The target is a FERM domain-containing protein from Osteoglossocephalai, a group of bony fishes, and the sequence used here may represent just one of its domains. The site is mostly helical, with strand and loop residues alongside, and mixes hydrophobic side chains with charged and polar ones. The binder is a nanobody (VHH) of 121 residues.

Target sequence: LKDDSLLLIPNILKVFLENGQIKSFTFDSRTTVRDVISSLQDRLSLRYIEHFALVLESGGLEQKHEFYLLQETQPLSHVVERTYFQGMKCLFRICFFPKDPADLLRRDPAAFEYLYIQVLLPSHIPWGSGNCTKV

Starting nanobody: EVQLLESGGGEVQPGGSLRLSCAASGFTFRSYFMHWYRQAPGKQREWVSTIVTDGNTFYASSVKGRFTISRDNAKNTLYLQMSSLRAEDTAVYYCAKGDSLLLSGFGGLYWGQGTLVTVKP

Co-folded model of the target and the binder:
């Protein structure tokens, strides 16, 4: 929506990392989910991005937590509309698990640390368990 | 401010053993993943082993079963016990501090200066 007289939707996407940090991204009409993922790769010094995705987490009112996988070609404006109007959180998560965690550690220690934090902090989530849902 | 000082390198015969140490300072040692890397002449630096904050350990396939990583959080010291050493283990061995990836916003590694291990054929 391009309404220059009304600034009700912020031009900022907040992405929640598994350590509780929030990274903010400003965007334009051309900016996609892939651009955000690439920026996070640079900021976190990740060598390989294939295990990661942006997801939307639903919840809050009904205490139901569902995760919806965002397509990388999706415009960020559509993502922000969902986060703003539907109260969803945008998360950066590992959604495509490596078969061997030692190989991930060999190739990308930063990605391994991210995976370890993501799995370790939710103490009841087993290794390899995903809670991502395609959107 | 972060300082990592490796020691324990030297010359050894094939099949021998060495224990490397890394004295750490300038950070809360127990809160970080700690790693060993090595670099043979003319080759890229390669990962050897990692010990995470809860004590779990991980090894490269080339050293699994021969090397043991450990840490002493009271002494801020990382160790690598190397046994059954081979000529291909000849390298400069580096201690590395994992970044607290998500607290610092960066996923890099901090390196020591290294200690040389030479396995004579």
């Amino acid at each position: 929506l391009k309404d220059d007289s009304l600034l009700l939707i912020p031009n900022i996407l907040k992405v929640f990392l598994e350590n509780g940090q929030i990274k903010s991204f400003t965007f334009d009409s051309r900016t996609t989910v892939r651009d955000v993922i690439s920026s996070l790769q640079d900021r976190l010094s990740l060598r390989y991005i294939e295990h990661f995705a942006l997801v939307l987490e639903s919840g809050g009112l009904e205490q139901k937590h569902e995760f919806y996988l965002l397509q990388e070609t999706q415009p960020l404006s559509h993502v922000v509309e969902r986060t703003y109007f539907q109260g969803m959180k945008c998360l950066f998560r590992i959604c495509f698990f490596p078969k061997d965690p030692a190989d991930l550690l060999r190739r990308d220690p930063a990605a391994f640390e991210y995976l370890y934090i993501q799995v370790l902090l939710p103490s009841h989530i087993p290794w390899g368990s995903g809670n991502c849902t395609k959107v | 401010e972060v300082q990592l000082l490796e020691s324990g390198g030297g010359e050894v015969q094939p099949g021998g053993s060495l224990r490397l140490s890394c004295a750490a300072s300038g950070f809360t040692f127990r809160s970080y993943f700690m790693h060993w890397y090595r670099q043979a002449p003319g080759k890229q630096r390669e990962w050897v082993s990692t010990i995470v904050t809860d004590g779990n350990t991980f090894y490269a396939s080339s050293v699994k079963g021969r090397f043991t990583i450990s840490r002493d959080n009271a002494k801020n010291t990382l160790y690598l016990q190397m046994s059954s050493l081979r000529a291909e283990d000849t390298a400069v061995y580096y201690c590395a501090k994992g970044d607290s990836l998500l607290l610092s916003g960066f996923g890099g590694l901090y390196w020591g200066q290294g200690t040389l291990v030479t396995v004579k054929p």

All structures and outcomes here come from computation rather than experiment. Residues are numbered sequentially along each chain, not by an antibody scheme.

In the starting model, the binder's Phe33 (CDR1), Trp47 (framework), and Thr50, Val52, Asp54 and Phe58 (CDR2) cover a helical surface that includes target Leu105, Phe112 and Tyr116. From CDR3, Leu101 and Leu102 reach target Glu113, Tyr114 and Ile117. Each round makes one change to the parent, the best design so far.

## Round 1: p.Ser104Gly

Predicted binding after p.Ser104Gly is stronger. This CDR3 position only grazes target Gln21 with either residue, but binder Leu101 gains a backbone hydrogen bond to target Asn19. Glycine allows backbone angles that other residues disfavor, which may let the loop settle more comfortably. The variant becomes the parent.

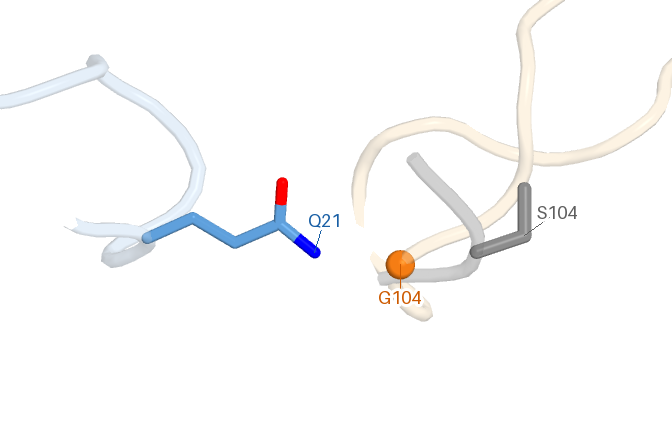
The change p.Ser104Gly beside target Gln21, with the old side chain in gray, the new residue in orange and the target's residues in blue. Dashes in these pictures mark polar contacts in a single prediction; the text follows the consensus of the predictions, so the two can differ.

## Round 2: p.Gly104Gln

As a result of p.Gly104Gln, some predicted affinity is lost. Glutamine packs against target Gln21, which glycine only brushes, so added contact does not guarantee a benefit. Since glycine outperforms both serine and glutamine, backbone freedom probably matters more here. The parent keeps Gly104.

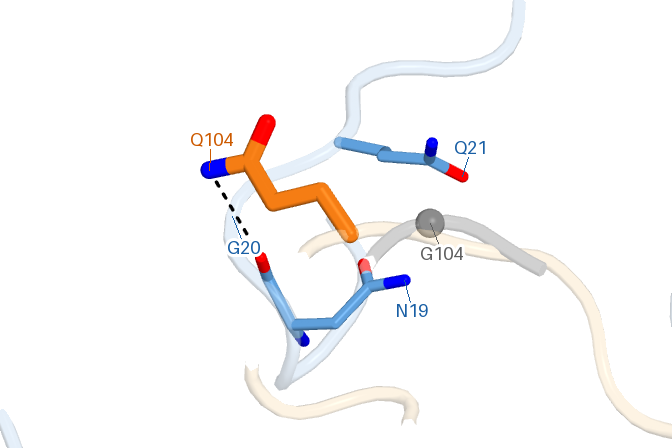
The change p.Gly104Gln with target Asn19, Gly20 and Gln21.

## Round 3: p.Leu101Val

With p.Leu101Val, binding is expected to be compromised. In CDR3, Leu101 lies against target Ala110, Glu113 and Tyr114, while its backbone hydrogen-bonds to Asn19 and Glu113. Valine retains only a faint touch on Asn19. Shorter and branched nearer the backbone, it probably cannot fill the same space. Leucine stays.

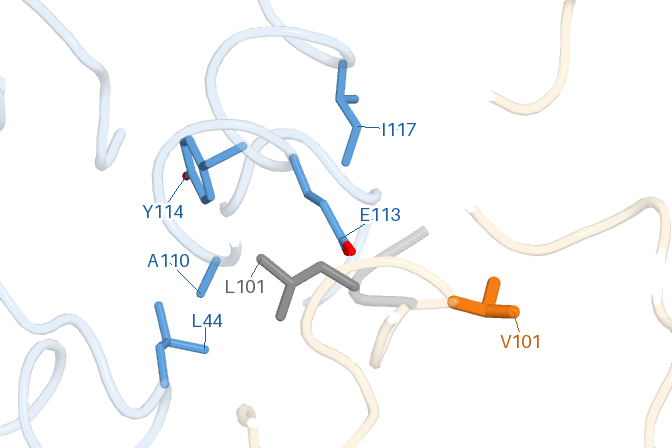
The change p.Leu101Val with target Leu44, Ala110, Glu113, Tyr114 and Ile117.

## Round 4: p.Ser100Val

The prediction for p.Ser100Val is a setback. Ser100 in CDR3 hydrogen-bonds to target Glu113, whereas valine hardly meets it. The likely cost is that a hydroxyl suited to a carboxylate gives way to a side chain unable to form hydrogen bonds. The parent keeps serine.

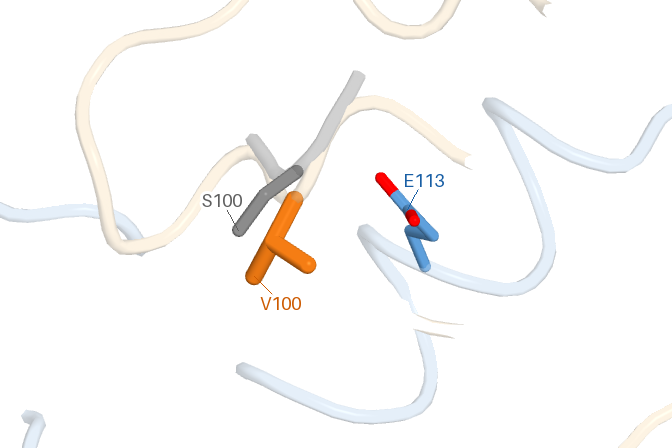
The change p.Ser100Val beside target Glu113.

## Round 5: p.Asp99Gly

The change p.Asp99Gly raises predicted affinity. Asp99 in CDR3 has no lasting contact with the target, while Gly99 forms a backbone hydrogen bond to target Glu113. Removing a negative charge near that glutamate may relieve repulsion and let the main chain approach. The new parent carries both Gly99 and Gly104.

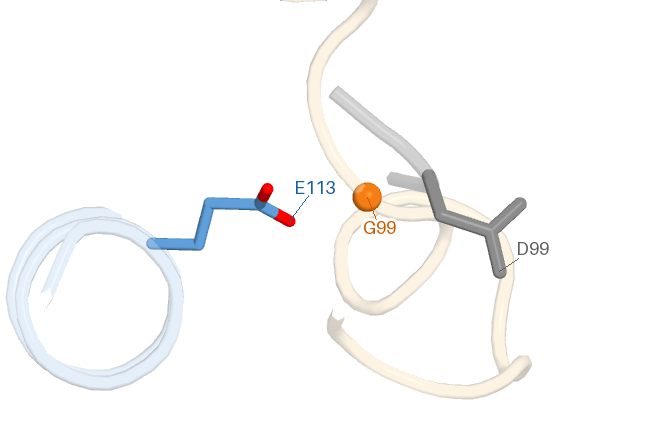
The change p.Asp99Gly beside target Glu113.

## Round 6: p.Leu101Val

Modelled binding after p.Leu101Val, now made in the Gly99 parent, is far weaker. Valine rests on target Glu113 and Ile117 but gives up leucine's packing with Leu44, Ala110 and Tyr114 and its backbone hydrogen bonds to Asn19 and Glu113.

The disturbance spreads along CDR3. Binder Leu102 trades target Tyr116 for Leu121, binder Phe106 trades target Arg43 for Tyr114, and binder Gly107 loses its main-chain hydrogen bond with target Leu44. This suggests that Leu101 anchors the whole loop, and the parent retains it.

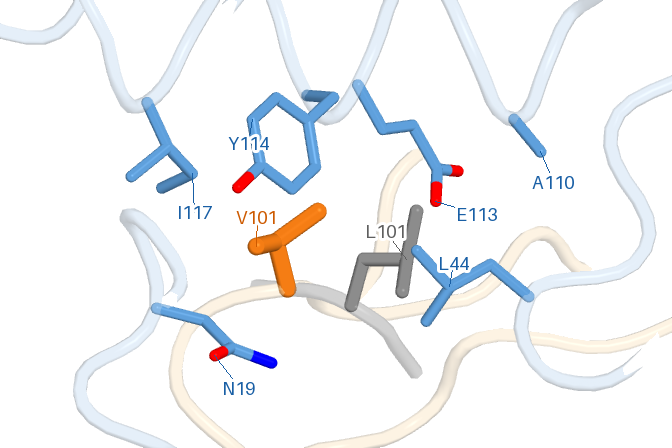
The change p.Leu101Val with target Asn19, Leu44, Ala110, Glu113, Tyr114 and Ile117.

## Round 7: p.Asp54Ile

With p.Asp54Ile, binding is expected to be essentially untouched. Asp54 in CDR2 hydrogen-bonds to target Tyr116, and isoleucine merely skims that residue. The bond apparently contributes little overall, perhaps because water can replace it. The parent is unchanged.

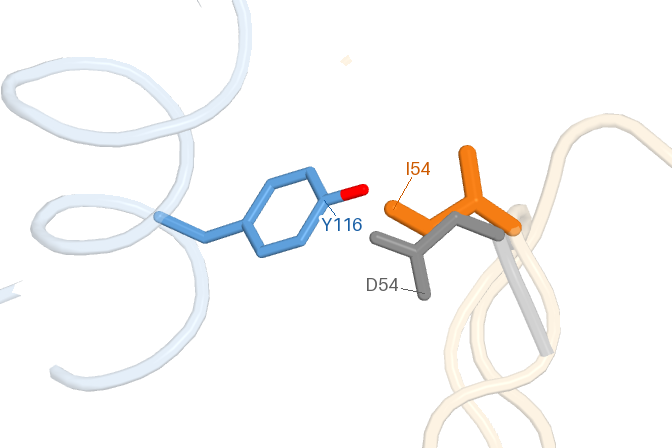
The change p.Asp54Ile beside target Tyr116.

## Round 8: p.Thr53Tyr

The computed result of p.Thr53Tyr is a step back. Thr53 in CDR2 hydrogen-bonds to target Tyr116; the much larger tyrosine instead leans on target Leu121, and the nanobody shifts. Binder His35 gains a hydrogen bond to target Glu113, and binder Asn56 and Phe58 pick up contacts with target Tyr116. However, binder Leu101 loses its hold on target Asn19, Leu44 and Ala110, which seems to outweigh those gains. Threonine stays.

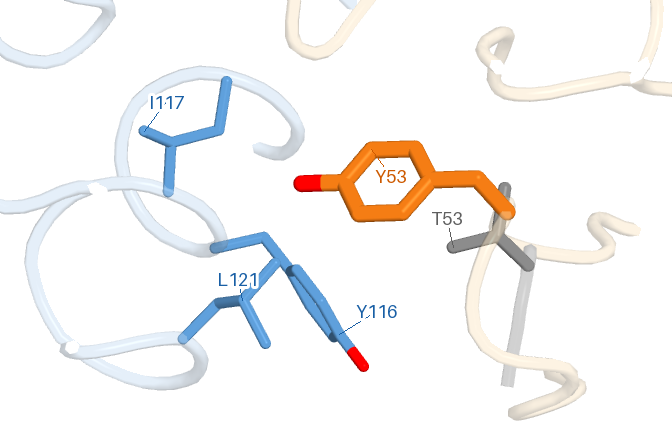
The change p.Thr53Tyr with target Tyr116, Ile117 and Leu121.

## Round 9: p.Phe58Tyr

The change p.Phe58Tyr leaves predicted affinity about the same. Either ring at this CDR2 position sits against target Leu105 and Phe112, and tyrosine also reaches Pro101. Binder Trp47 and Val52 add packing with target Ala102 and Phe112, respectively, without evident benefit. The shared aromatic ring probably does the useful work, and the parent keeps phenylalanine.

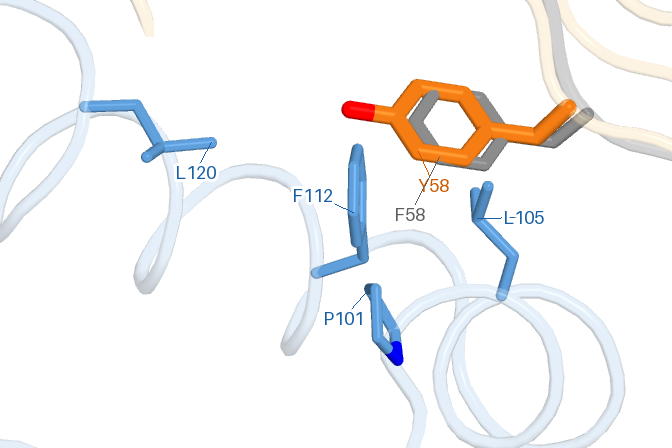
The change p.Phe58Tyr with target Pro101, Leu105, Phe112 and Leu120.

## Round 10: p.Val52Tyr

Predicted binding after p.Val52Tyr is far weaker. Val52 in CDR2 nestles against target Tyr116, whereas the tyrosine variant cannot be placed reliably on the target. There are thus no new contacts to interpret, although crowding by the large ring is plausible. The change is dropped.

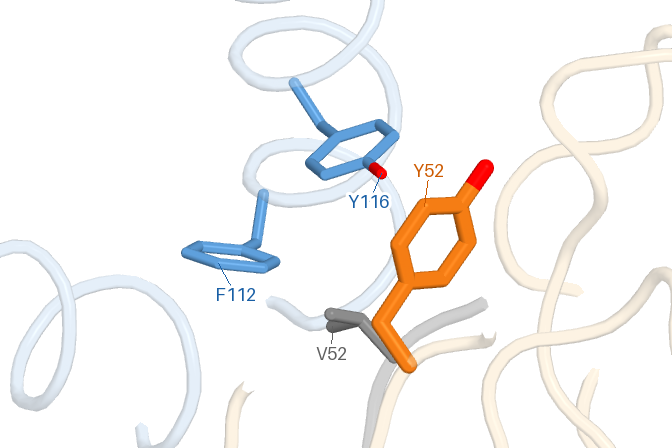
The p.Val52Tyr variant laid onto the parent's pose, with target Phe112 and Tyr116.

## Round 11: p.Gly108Gln

As a result of p.Gly108Gln, predicted affinity is neither appreciably gained nor lost. Gly108 in CDR3 lightly touches target Leu44, Ser45 and Ala110, and glutamine brushes only Ser45. There appears to be room for this neutral side chain, but little for it to do. The parent keeps glycine.

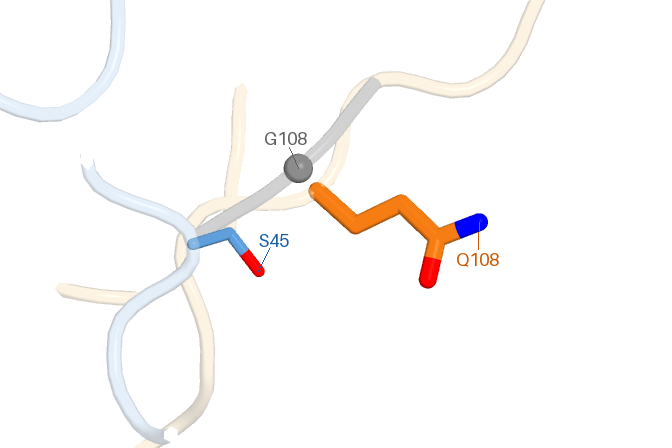
The change p.Gly108Gln beside target Ser45.

## Round 12: p.Val52Trp

With p.Val52Trp, binding is expected to be severely compromised. Where valine packs against target Tyr116, tryptophan yields no trustworthy model of the complex. The matching results for tyrosine and tryptophan suggest that this part of CDR2 has room only for a compact side chain. Valine stays.

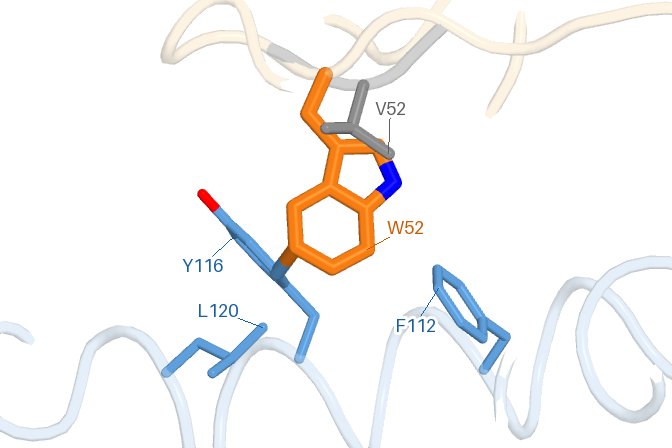
The change p.Val52Trp with target Phe112, Tyr116 and Leu120.

## Round 13: p.Gly99Pro

For p.Gly99Pro, the prediction is a setback. Proline contacts target Ala110 but lacks the amide hydrogen that glycine probably donates to target Glu113, and that bond disappears. Binder Gly107 also loses its main-chain bond with target Leu44. Glycine's advantage over both aspartate and proline suggests a need for an unhindered backbone that can approach the glutamate. Gly99 is retained.

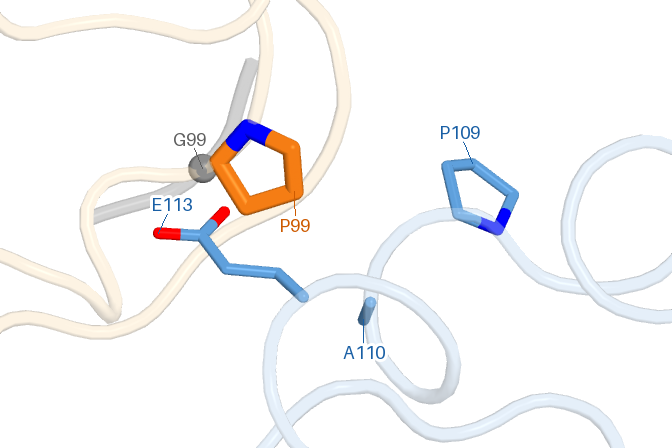
The change p.Gly99Pro with target Pro109, Ala110 and Glu113.

## Round 14: p.Asp54Asn

The change p.Asp54Asn keeps computed affinity roughly level. Asparagine preserves aspartate's shape without its charge, and the hydrogen bond to target Tyr116 fades to a glancing contact. As with isoleucine, neither the charge nor the bond seems essential. The parent keeps aspartate.

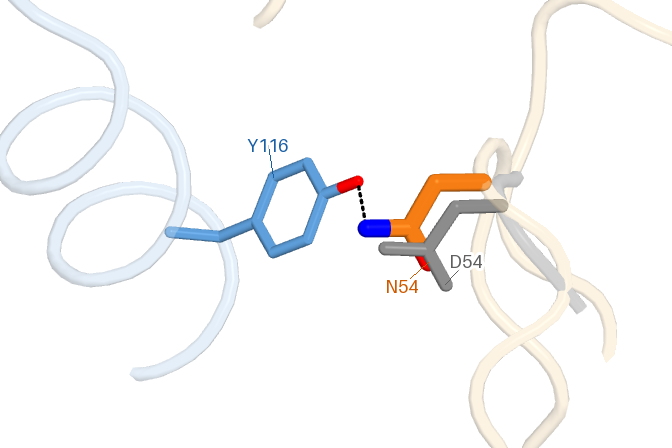
The change p.Asp54Asn beside target Tyr116.

## Round 15: p.Gly107Gln

Modelled binding after p.Gly107Gln is much weaker. The backbone of Gly107 in CDR3 hydrogen-bonds to the main chain of target Leu44 and to target Ser45, while glutamine makes no persistent contact. Binder Leu101 also lets go of target Asn19, Leu44 and Ala110 and meets Ile117, and binder Phe106 gains contact with target Tyr114. A side chain here probably prevents the backbones from drawing close, displacing the loop. Glycine stays.

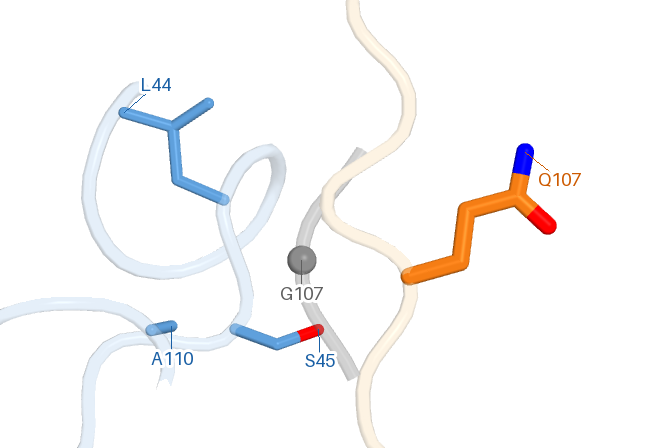
The change p.Gly107Gln with target Leu44, Ser45 and Ala110.

## Round 16: p.Gly108Arg

As a result of p.Gly108Arg, predicted affinity falls. Of glycine's light contacts, arginine keeps only the one with target Ser45, just as glutamine does, but here binder Phe106 also loses its packing against target Arg43. Because glutamine is tolerated, arginine's greater length or positive charge may be responsible. The change is not kept.

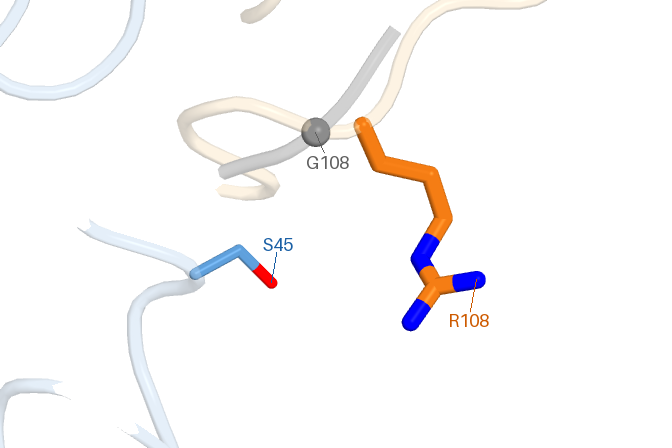
The change p.Gly108Arg beside target Ser45.

## Round 17: p.Leu109Ile

With p.Leu109Ile, binding is expected to remain much the same. Both isomers at this CDR3 position rest on target Pro109, and binder Trp47 gains contact with target Ala102. Either branching pattern seems to supply adequate hydrophobic surface. The parent keeps leucine.

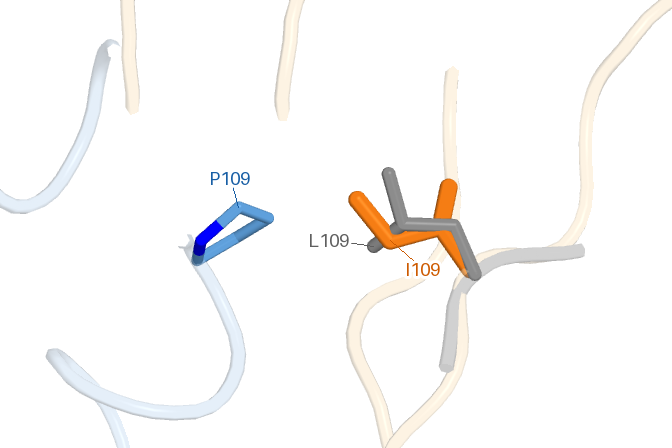
The change p.Leu109Ile beside target Pro109.

## The resulting design

The best design is p.Asp99Gly + p.Ser104Gly. It is predicted to bind far better than the starting nanobody, with moderate confidence in the modelled interface.

Final sequence: EVQLLESGGGEVQPGGSLRLSCAASGFTFRSYFMHWYRQAPGKQREWVSTIVTDGNTFYASSVKGRFTISRDNAKNTLYLQMSSLRAEDTAVYYCAKGGSLLLGGFGGLYWGQGTLVTVKP

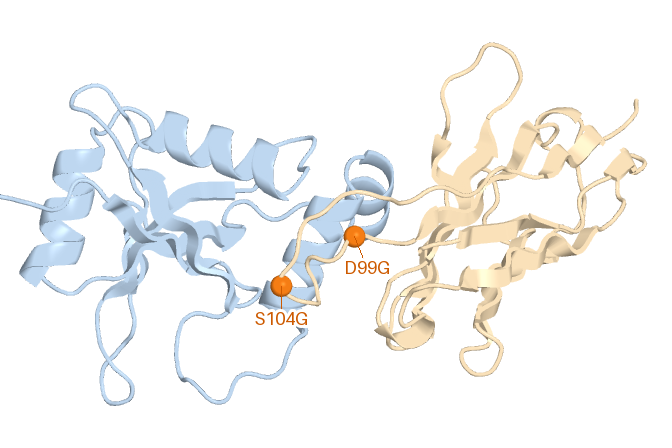
The whole final complex, with the target in pale blue, the binder in pale orange and p.Asp99Gly + p.Ser104Gly as orange spheres.

The predictions favor a CDR3 that brings its backbone close to this target. Glycine suits binder positions 99, 104 and 107, whose main chains hydrogen-bond to target Glu113, Gln21, and Leu44 with Ser45, respectively. Position 101 is best served by leucine, which reaches among target Leu44, Ala110, Glu113 and Tyr114, and position 100 by a small hydrogen-bonding serine. In CDR2, compact Val52 and Thr53 suit target Tyr116, while either phenylalanine or tyrosine at 58 covers target Leu105 and Phe112. Binder Phe33, Trp47, Thr50, Leu102 and Phe106 add packing, though no variant tests them.

There is latitude at binder position 54, for glutamine at 108 and for isoleucine at 109, with no predicted gain. The predictions argue against tyrosine at 53, aspartate or proline at 99, valine at 100, serine or glutamine at 104 and arginine at 108, and most strongly against a large ring at 52, valine at 101 and glutamine at 107.